User: A tyrosine on the toxin CcdB stands out because the antibody Fv I am looking at meets both its ring and its backbone. How do substitutions in the Fv change the fit?
The target is: MVIRRFDVYRNPEPRSTRSFPYLLVIQSELLDALPTVVVVPLVRTSMLGGRPAERLNPELIVDGEKVYMLTQQLGAVSIKSLTKYLSNLDAARDVITLALDFLFTGI
The starting Fv is: VH: EVQLVQSGAEVKKPGESLKISCKASGYTSRSYLIGWVRQMPGKGLEWMGIIYMDDSNTRYSPSFQGQVTISADKSISTAYLQWSSLKASDTAMYYCARGRGNETIFAYWGQGTLVTVSS VL: DIQMTQSPSSLSASVGDRVTITCQASQDVSFFLNWYQQKPGKAPKLLIYDAEQLATGVPSRFSGSGSGTDFTLTISSLQPEDIATYYCQQDYDDNKITFGQGTKVEIK

This is the structural model for those sequences.
């Protein structure tokens, strides 16, 4: 299955899946030759240590479930580890893009 | 609204073939799966296998590998469970189920198809 | 295969009682543990997913806990409509899904 930008997958790593149940793909599909893909953890409210940052950690909805984008904890995972596709969040692209812009530029 | 609608009850004799269906509707996803679950009379739930509706890739429980065939017609969002030669021990309720996308958390269930195989 | 063993096999309790059902996996399944309710003559219904997350429309008297190999479903105050058989299900290995044998809950 082809991985697309803003796809949401279940976190495959058993040690972290309670904290980070989902991974949001933020890498462009134009970079499809790479063996890894850049993702952002999506966390449940119960795993926040405090109030989420307004612009950095926006609320997103994954098939009716409220989660927060933990933008500052982005990382790379192997493409072959992403197998449990859930949905695609292109409809929230503006909110996701603003969070990424804030992380990298502060604006 | 997500719905799984199964074909109606079946009464068969040993040795006959059977194909039952499960039609999915109400959920738009690029990729999803359908699972099949058997429940023998008075017994618990047994996972039989899953099919990925986008590419018809299948996974069987070891207990059911070679015993049944799971297939799909994605153009009509329908999964099938098929026997080439029924046995009396195939008498059971058969459910189809699905979750979000390709996850195996079964939030949605069909109504069940009762299969009775008697001589 | 990952075996799922529920305890007890059946129980009888009064309305208002706290009911606890356990599920033990033969190996570590992390948080990949779901609970289902099946009322007589009906299809199963998802109650709890990922060990502790309440499914949509499920009353708050239901809760789940645990990780690894030991999991618990709790009904904080048993109601008459909770008469059912309860099943745990692991999906740690999506090629080898398994259900527990079930726990039948009755009102005495």
């Amino acid at each position: 299955m082809v991985i697309r930008r803003f796809d949401v997958y279940r976190n495959p790593e058993p040690r972290s899946t309670r904290s980070f149940p989902y991974l949001l793909v933020i890498q462009s599909e134009l970079l499809d030759a790479l063996p890894t893909v850049v993702v952002v953890p999506l966390v449940r409210t119960s795993m926040l240590g405090g109030r989420p940052a307004e612009r950095l950690n926006p609320e997103l909805i994954v098939d009716g479930e409220k989660v927060y984008m933990l933008t500052q904890q982005l990382g790379a995972v192997s493409i072959k580890s992403l197998t449990k596709y859930l949905s695609n969040l292109d409809a929230a692209r503006d909110v996701i893009t603003l969070a990424l812009d804030f992380l990298f530029t502060g604006i | 609204e997500v719905q799984l609608v199964q074909s109606g009850a079946e009464v068969k004799k040993p040795g006959e073939s059977l194909k039952i269906s499960c039609k999915a509707s109400g959920y738009t996803s690029r990729s999803y799966l359908i699972g099949w679950v058997r429940q023998m009379p008075g017994k618990g739930l047994e996972w039989m296998g899953i099919i990925y509706m986008d590419d018809s890739n299948t996974r069987y429980s070891p207990s059911f590998q070679g015993q049944v065939t799971i297939s799909a017609d994605k153009s009509i969002s329908t999964a099938y469970l098929q026997w080439s030669s029924l046995k009396a021990s195939d008498t059971a309720m058969y459910y189809c189920a699905r979750g979000r996308g390709n996850e195996t958390i079964f939030a949605y269930w069909g109504q069940g198809t009762l299969v009775t195989v008697s001589s | 295969d990952i075996q799922m063993t529920q305890s007890p096999s059946s129980l009888s309790a009064s309305v208002g009682d706290r009911v606890t059902i356990t599920c033990q996996a033969s190996q570590d399944v992390s948080f990949f543990l779901n609970w289902y309710q099946q009322k007589p003559g009906k299809a199963p219904k998802l109650l709890i997913y990922d060990a502790e997350q309440l499914a949509t429309g499920v009353p708050s008297r239901f809760s789940g806990s645990g990780s690894g190999t030991d999991f618990t479903l709790t009904i904080s105050s048993l109601q008459p409509e909770d008469i059912a058989t309860y099943y745990c299900q692991q999906d740690y290995d999506d090629n080898k899904i398994t259900f527990g044998q079930g726990t039948k809950v009755e009102i005495k």

Expert: That is target Y85, at a site that also offers basic R10, R18 and R44 and acidic D63 and E65. Every structure and binding effect here is a computed estimate, not a measurement. Numbering is sequential along each chain, rather than by an antibody scheme. Each mutant is built on and compared with the current lead, initially the starting Fv.

User: Heavy-chain Y27 in CDR-H1 hydrogen-bonds to target D63, and light-chain framework Y49 to target E65. Should heavy-chain Y27→F with light-chain Y49→D be avoided?

Expert: Yes, predicted binding drops sharply, and no reliable complex emerges. Both hydroxyls are gone, and aspartate would bring negative charge near target E65. Either could be responsible.

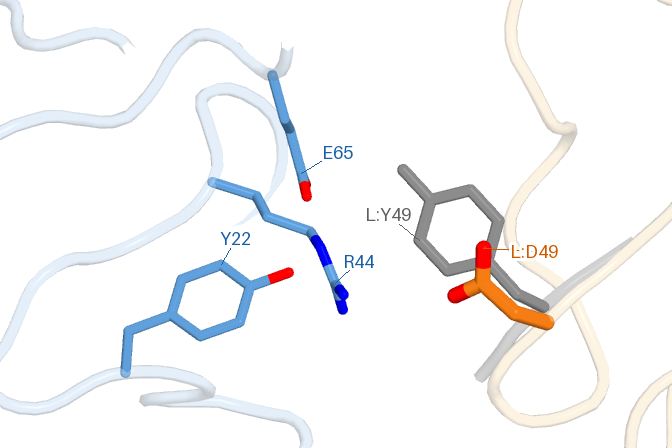
Light-chain Y49→D beside target Y22, R44 and E65, with the old side chain gray, the new one orange and target residues blue. Throughout, dashed lines are the polar contacts of just the one model drawn; the text counts only contacts that most of the models share.

User: In CDR-H3, heavy-chain G101 grazes target Y85 and L86, while heavy-chain N102 forms a backbone-to-backbone hydrogen bond with that tyrosine. Would G101→A with N102→L bind worse than the current lead?

Expert: Yes, it is expected to bind far worse, with no dependable placement. Leucine retains the backbone groups, so these side chains may disturb the loop shape that presents them.

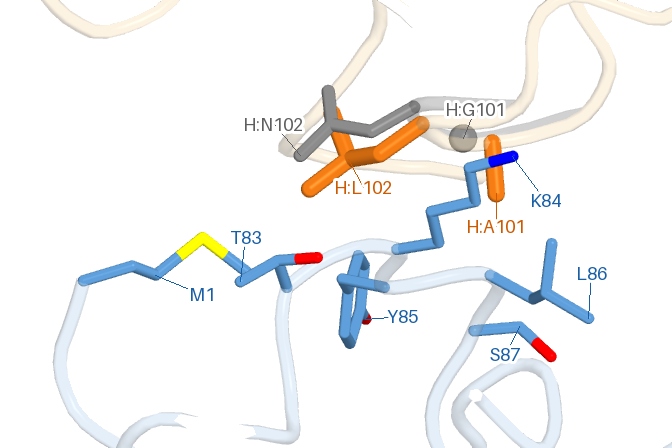
Heavy-chain G101→A and N102→L overlaid on the lead's pose, near target K84, Y85 and L86.

User: Heavy-chain R30 in CDR-H1 forms a salt bridge with target D7, hydrogen-bonds to the V2 backbone and rests against Y85 and the like-charged R4. Heavy-chain I105 in CDR-H3 brushes target R10. Is R30→K with I105→T a weaker or stronger partner?

Expert: Much weaker, the prediction suggests, and its position is uncertain. Lysine keeps the charge but lacks arginine's flat, multi-donor tip, which may matter here. The threonine could also contribute.

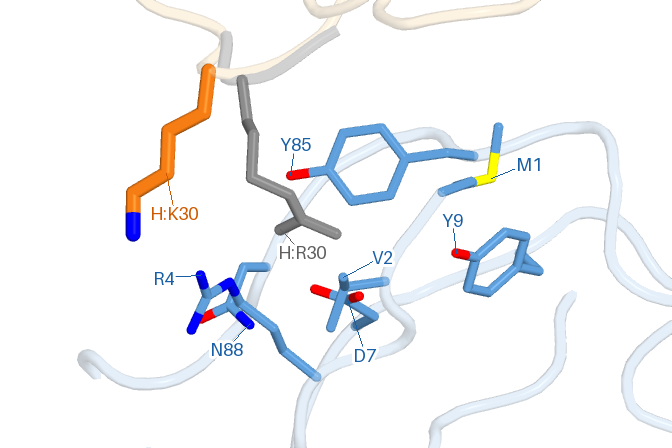
Heavy-chain R30→K near target V2, R4, D7 and Y85.

User: Heavy-chain R100 in CDR-H3 hydrogen-bonds to target Y22, lies against D63 and pairs with E65. Does R100→G make the Fv less effective?

Expert: Yes, far less effective in the model, which cannot place it with confidence. Glycine leaves that acidic patch without its positive partner and may loosen the loop.

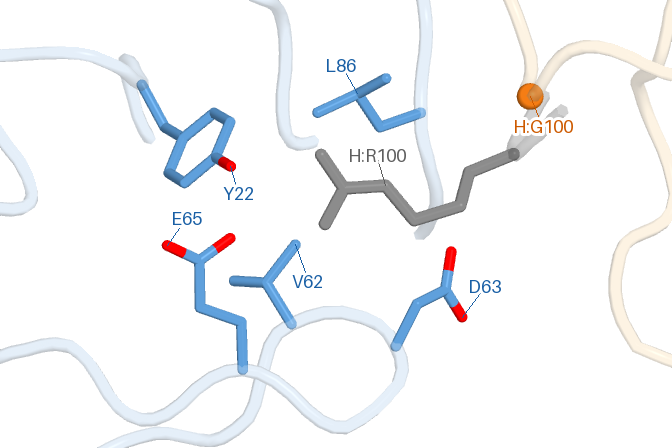
Heavy-chain R100→G overlaid on the lead's pose, near target Y22, D63 and E65.

User: Heavy-chain S31 in CDR-H1 sits against target Y85. Should S31→G be avoided?

Expert: No, it greatly boosts predicted binding, and this mutant becomes the current lead. The glycine only skims target M1 and Y85, but heavy-chain R30 and D54 now reach M1, while a few contacts elsewhere lapse. Removing the side chain perhaps lets the heavy chain settle against the target's N-terminus.

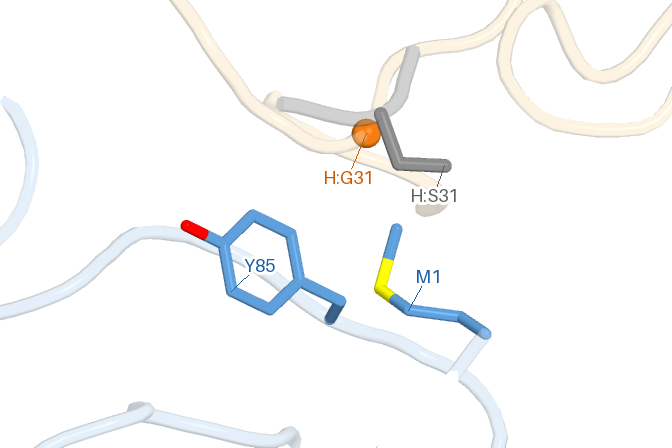
Heavy-chain S31→G beside target M1 and Y85.

User: Heavy-chain I105 still just reaches target R10, and light-chain Q53 in CDR-L2 leans on target R44. In choosing what to keep, should I expect heavy-chain I105→W with light-chain Q53→E to bind worse?

Expert: Yes, the prediction is far worse, without a trustworthy arrangement. Tryptophan may crowd CDR-H3, and glutamate could be repelled by target E65 even as R44 attracts it. Their effects cannot be separated.

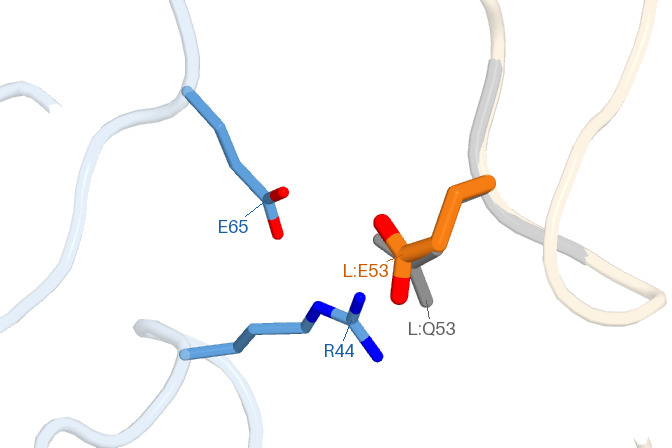
Light-chain Q53→E overlaid on the lead's pose, near target R44 and E65.

User: Light-chain F31 in CDR-L1 covers target T17 and R18. Is the F31→L mutant weaker or stronger?

Expert: Much weaker, by prediction. Leucine still meets target R18 but loses T17, and light-chain Y49 no longer nestles against target E65, though some packing appears elsewhere. A flat ring probably suits the arginine better than a branched side chain.

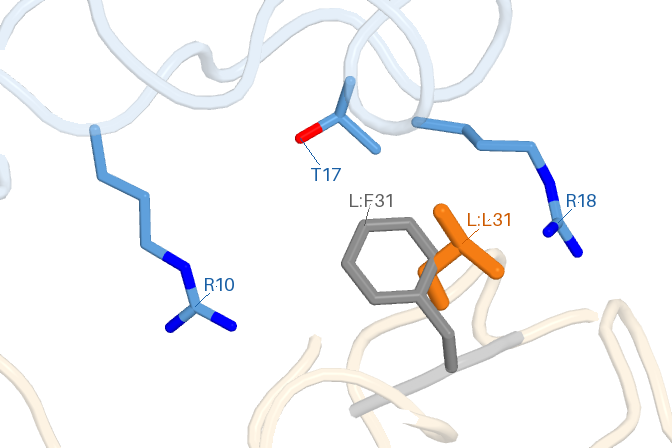
Light-chain F31→L near target R10, T17 and R18.

User: Light-chain Y49 both lies against target E65 and hydrogen-bonds to it, while light-chain D94 in CDR-L3 hardly reaches target K84. Does Y49→P with D94→T leave the Fv less effective?

Expert: Yes, predicted binding falls steeply, and no convincing complex forms. Proline removes the hydrogen bond and may distort the framework, while threonine gives up a negative charge near the lysine. Both mutants lacking this tyrosine fare badly, but neither isolates it.

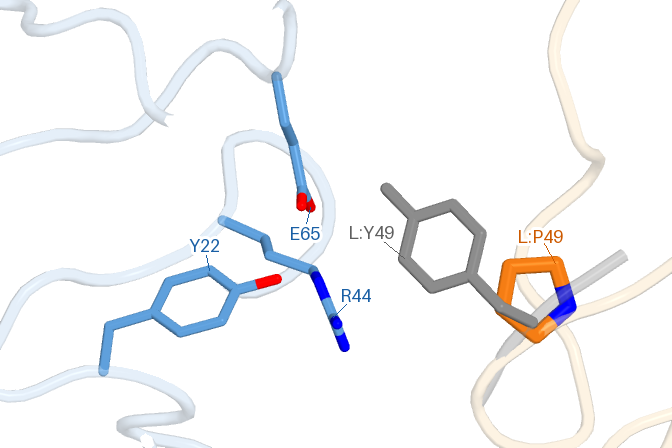
Light-chain Y49→P near target Y22, R44 and E65.

User: Heavy-chain G31 skims target M1 and Y85, and heavy-chain G101 skims target D63, Y85 and L86. Should G31→R with G101→N be avoided?

Expert: Yes, computed binding drops heavily, leaving the docking unresolved. The glycines flank target Y85, where there may be little room for larger residues.

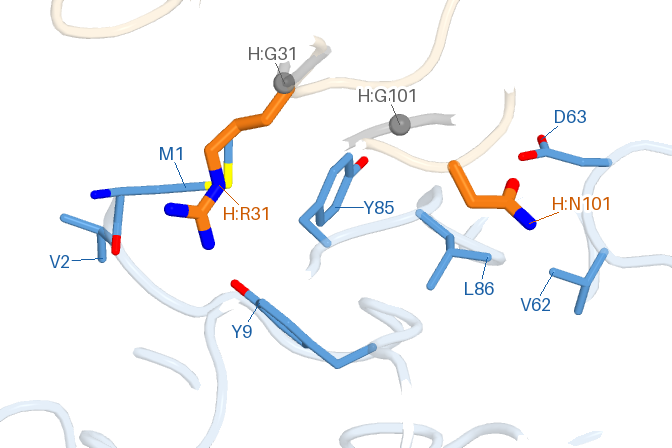
Heavy-chain G31→R and G101→N overlaid on the lead's pose, near target M1, D63, Y85 and L86.

User: Light-chain F31 rests on target T17 and R18, and light-chain Q53 on target R44. Would F31→Y with Q53→E bind worse than the current lead?

Expert: Yes, it is modelled as far worse. Tyrosine keeps target R18 but loses T17, and glutamate gains a salt bridge to R44. Meanwhile, target R10 trades its salt bridge with heavy-chain E103 for one with light-chain D91. These contacts do not clearly explain the loss, but a new salt bridge evidently guarantees nothing.

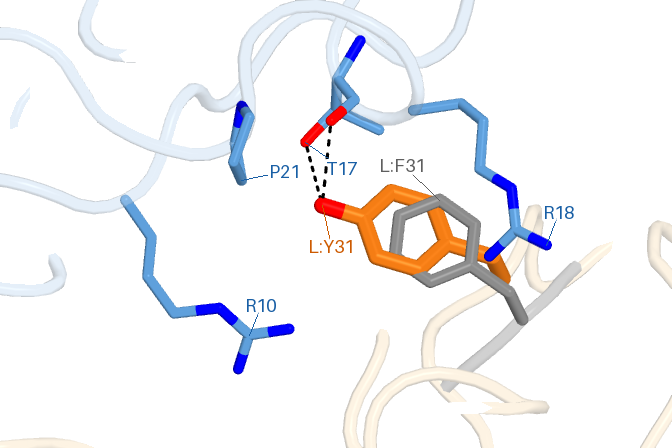
Light-chain F31→Y near target R10, T17 and R18.

User: Heavy-chain D54 in CDR-H2 touches target M1, and light-chain Q53 touches target R44. Is heavy-chain D54→H with light-chain Q53→V a weaker or stronger partner?

Expert: Stronger, according to the prediction, and both substitutions enter the current lead. Each new residue keeps its predecessor's partner, although heavy-chain R30 loses target M1. Histidine may suit methionine better than a carboxylate does, and valine may fit the arginine's hydrocarbon stem. Neither can be credited alone.

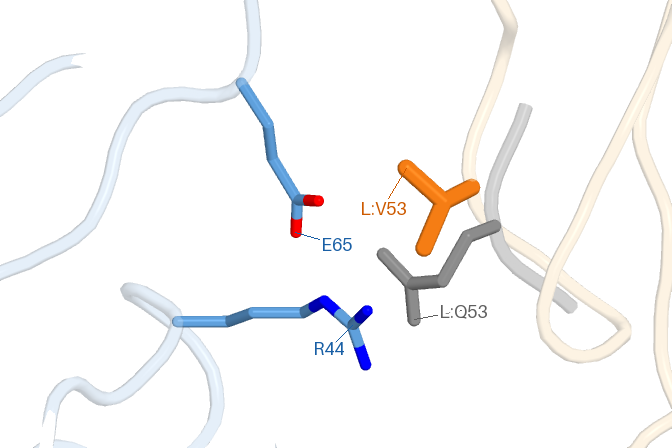
Light-chain Q53→V beside target R44 and E65.

User: Heavy-chain G31 remains in faint contact with target M1 and Y85, and heavy-chain G101 with target Y85 and L86. Does G31→D with G101→R make the Fv less effective?

Expert: Yes, much less effective as modelled, with no settled binding position. An acid at heavy-chain 31 rescues nothing compared with the earlier arginine pairing, so crowding or lost backbone freedom at either glycine seems likelier than a charge effect.

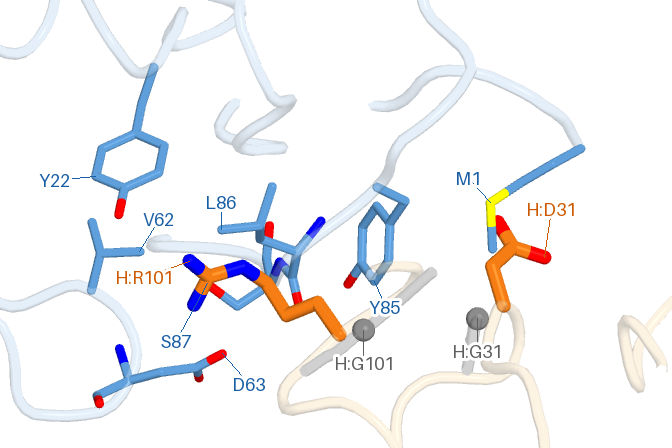
Heavy-chain G31→D and G101→R overlaid on the lead's pose, near target M1, D63, Y85 and L86.

User: Heavy-chain E103 in CDR-H3 lies against target R10, K84 and L86, with a salt bridge to R10. Light-chain F32 in CDR-L1 just brushes target T17. Should heavy-chain E103→L with light-chain F32→D be avoided?

Expert: No, predicted binding clearly improves, and the current lead takes both. Leucine keeps all three neighbours, while aspartate takes over the salt bridge to target R10. Heavy-chain R100 also gains a salt bridge to target D63 and contact with L86. The pair may be complementary, with one supplying a nonpolar surface and the other replacing the lost charge.

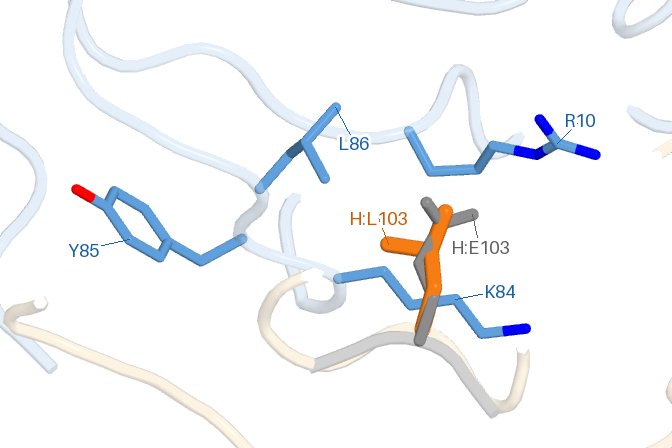
Heavy-chain E103→L among target R10, K84, Y85 and L86.

User: Heavy-chain R30 still engages target D7, the V2 backbone, R4 and Y85. Would R30→S bind worse than the current lead?

Expert: Yes, it is predicted to be worse. Serine holds no lasting contact with the target, presumably because it is too short. Arginine's interactions seem to outweigh any repulsion from target R4.

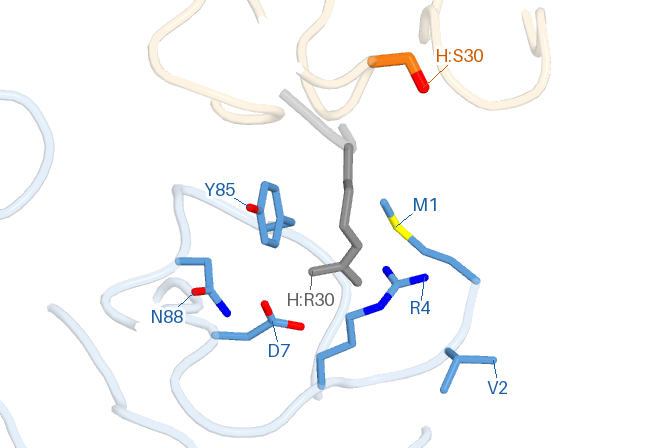
Heavy-chain R30→S near target V2, R4, D7 and Y85.

User: Heavy-chain R100 now pairs with target D63 and E65, hydrogen-bonds to Y22 and touches L86. Is R100→N a weaker or stronger partner?

Expert: Far weaker, it appears from the model. Asparagine merely rests against target D63, and heavy-chain N102 loses contact with target K84. Like glycine, it probably lacks the reach and charge this patch favors.

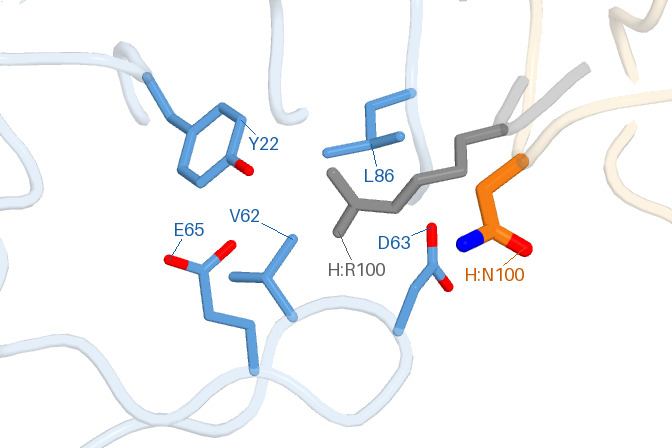
Heavy-chain R100→N near target Y22, D63, E65 and L86.

User: Heavy-chain Y27 no longer has a stable target contact, and heavy-chain G101 grazes target Y85 and L86. Does Y27→L with G101→A make the Fv less effective?

Expert: Yes, it is computed to be less effective. Leucine makes no stable contact either, while alanine presses against target Y85 and L86, and neighbouring contacts grow. A methyl therefore fits, but it might strain the loop, or the tyrosine might support CDR-H1. The contacts leave the cause open.

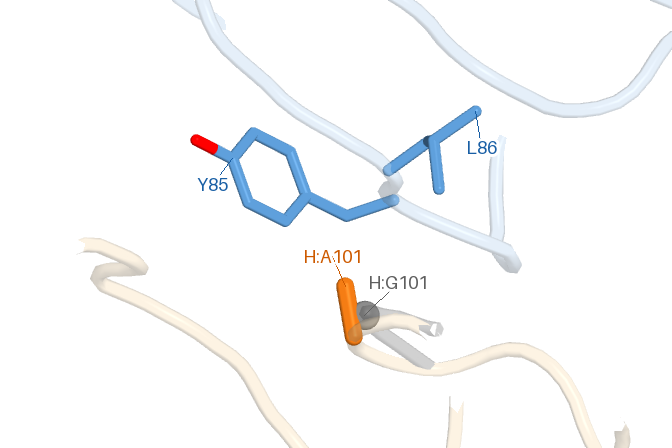
Heavy-chain G101→A beside target Y85 and L86.

User: Heavy-chain R30 holds target V2, R4, D7 and Y85, and heavy-chain R100 holds target Y22, D63, E65 and L86. Should R30→N with R100→L be avoided?

Expert: Yes, predicted binding drops. Asparagine has no persistent partner, and leucine only touches target D63, so the lost salt bridges are a likely cause. The decline is milder than for R100→N alone, which these contacts do not explain.

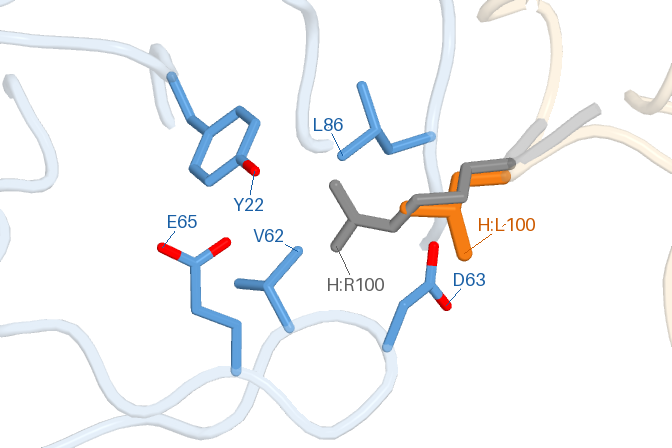
Heavy-chain R100→L near target Y22, D63, E65 and L86.

User: Which design comes out best overall?

Expert: It carries heavy-chain S31→G, D54→H and E103→L with light-chain F32→D and Q53→V. It is predicted to bind far better than the starting Fv, with a confidently modelled interface.
Its sequence is: VH: EVQLVQSGAEVKKPGESLKISCKASGYTSRGYLIGWVRQMPGKGLEWMGIIYMHDSNTRYSPSFQGQVTISADKSISTAYLQWSSLKASDTAMYYCARGRGNLTIFAYWGQGTLVTVSS VL: DIQMTQSPSSLSASVGDRVTITCQASQDVSFDLNWYQQKPGKAPKLLIYDAEVLATGVPSRFSGSGSGTDFTLTISSLQPEDIATYYCQQDYDDNKITFGQGTKVEIK

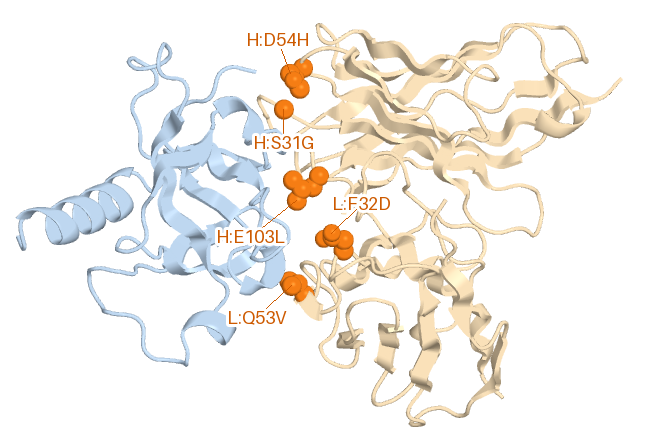
The whole final complex, with the target pale blue, the Fv pale orange and side chains that differ from the start as orange spheres.

User: What does this target want from a binder?

Expert: The predictions favor two heavy-chain arginines: R30 for target D7 and the V2 backbone, and R100 for target Y22, D63 and E65. Around target Y85, they favor glycine at heavy-chain 31 and probably 101, with heavy-chain N102 making the backbone hydrogen bond. Heavy-chain L103 covers target R10, K84 and L86, and heavy-chain H54 meets target M1.

The light chain supplies acids for the target's basic residues: D32 and D50 for target R10, D50 also for target R44, E52 for target R18, and D94 for target K84. Light-chain F31 lays a ring against target R18, while light-chain Y49 hydrogen-bonds to target E65 and light-chain V53 fits against target R44 and E65.

The predictions argue most directly against replacing either heavy-chain arginine or putting leucine at light-chain 31. On the weaker evidence of paired substitutions, they also discourage enlarging the two glycines, replacing heavy-chain N102 or I105, losing light-chain Y49, and placing glutamate at light-chain 53.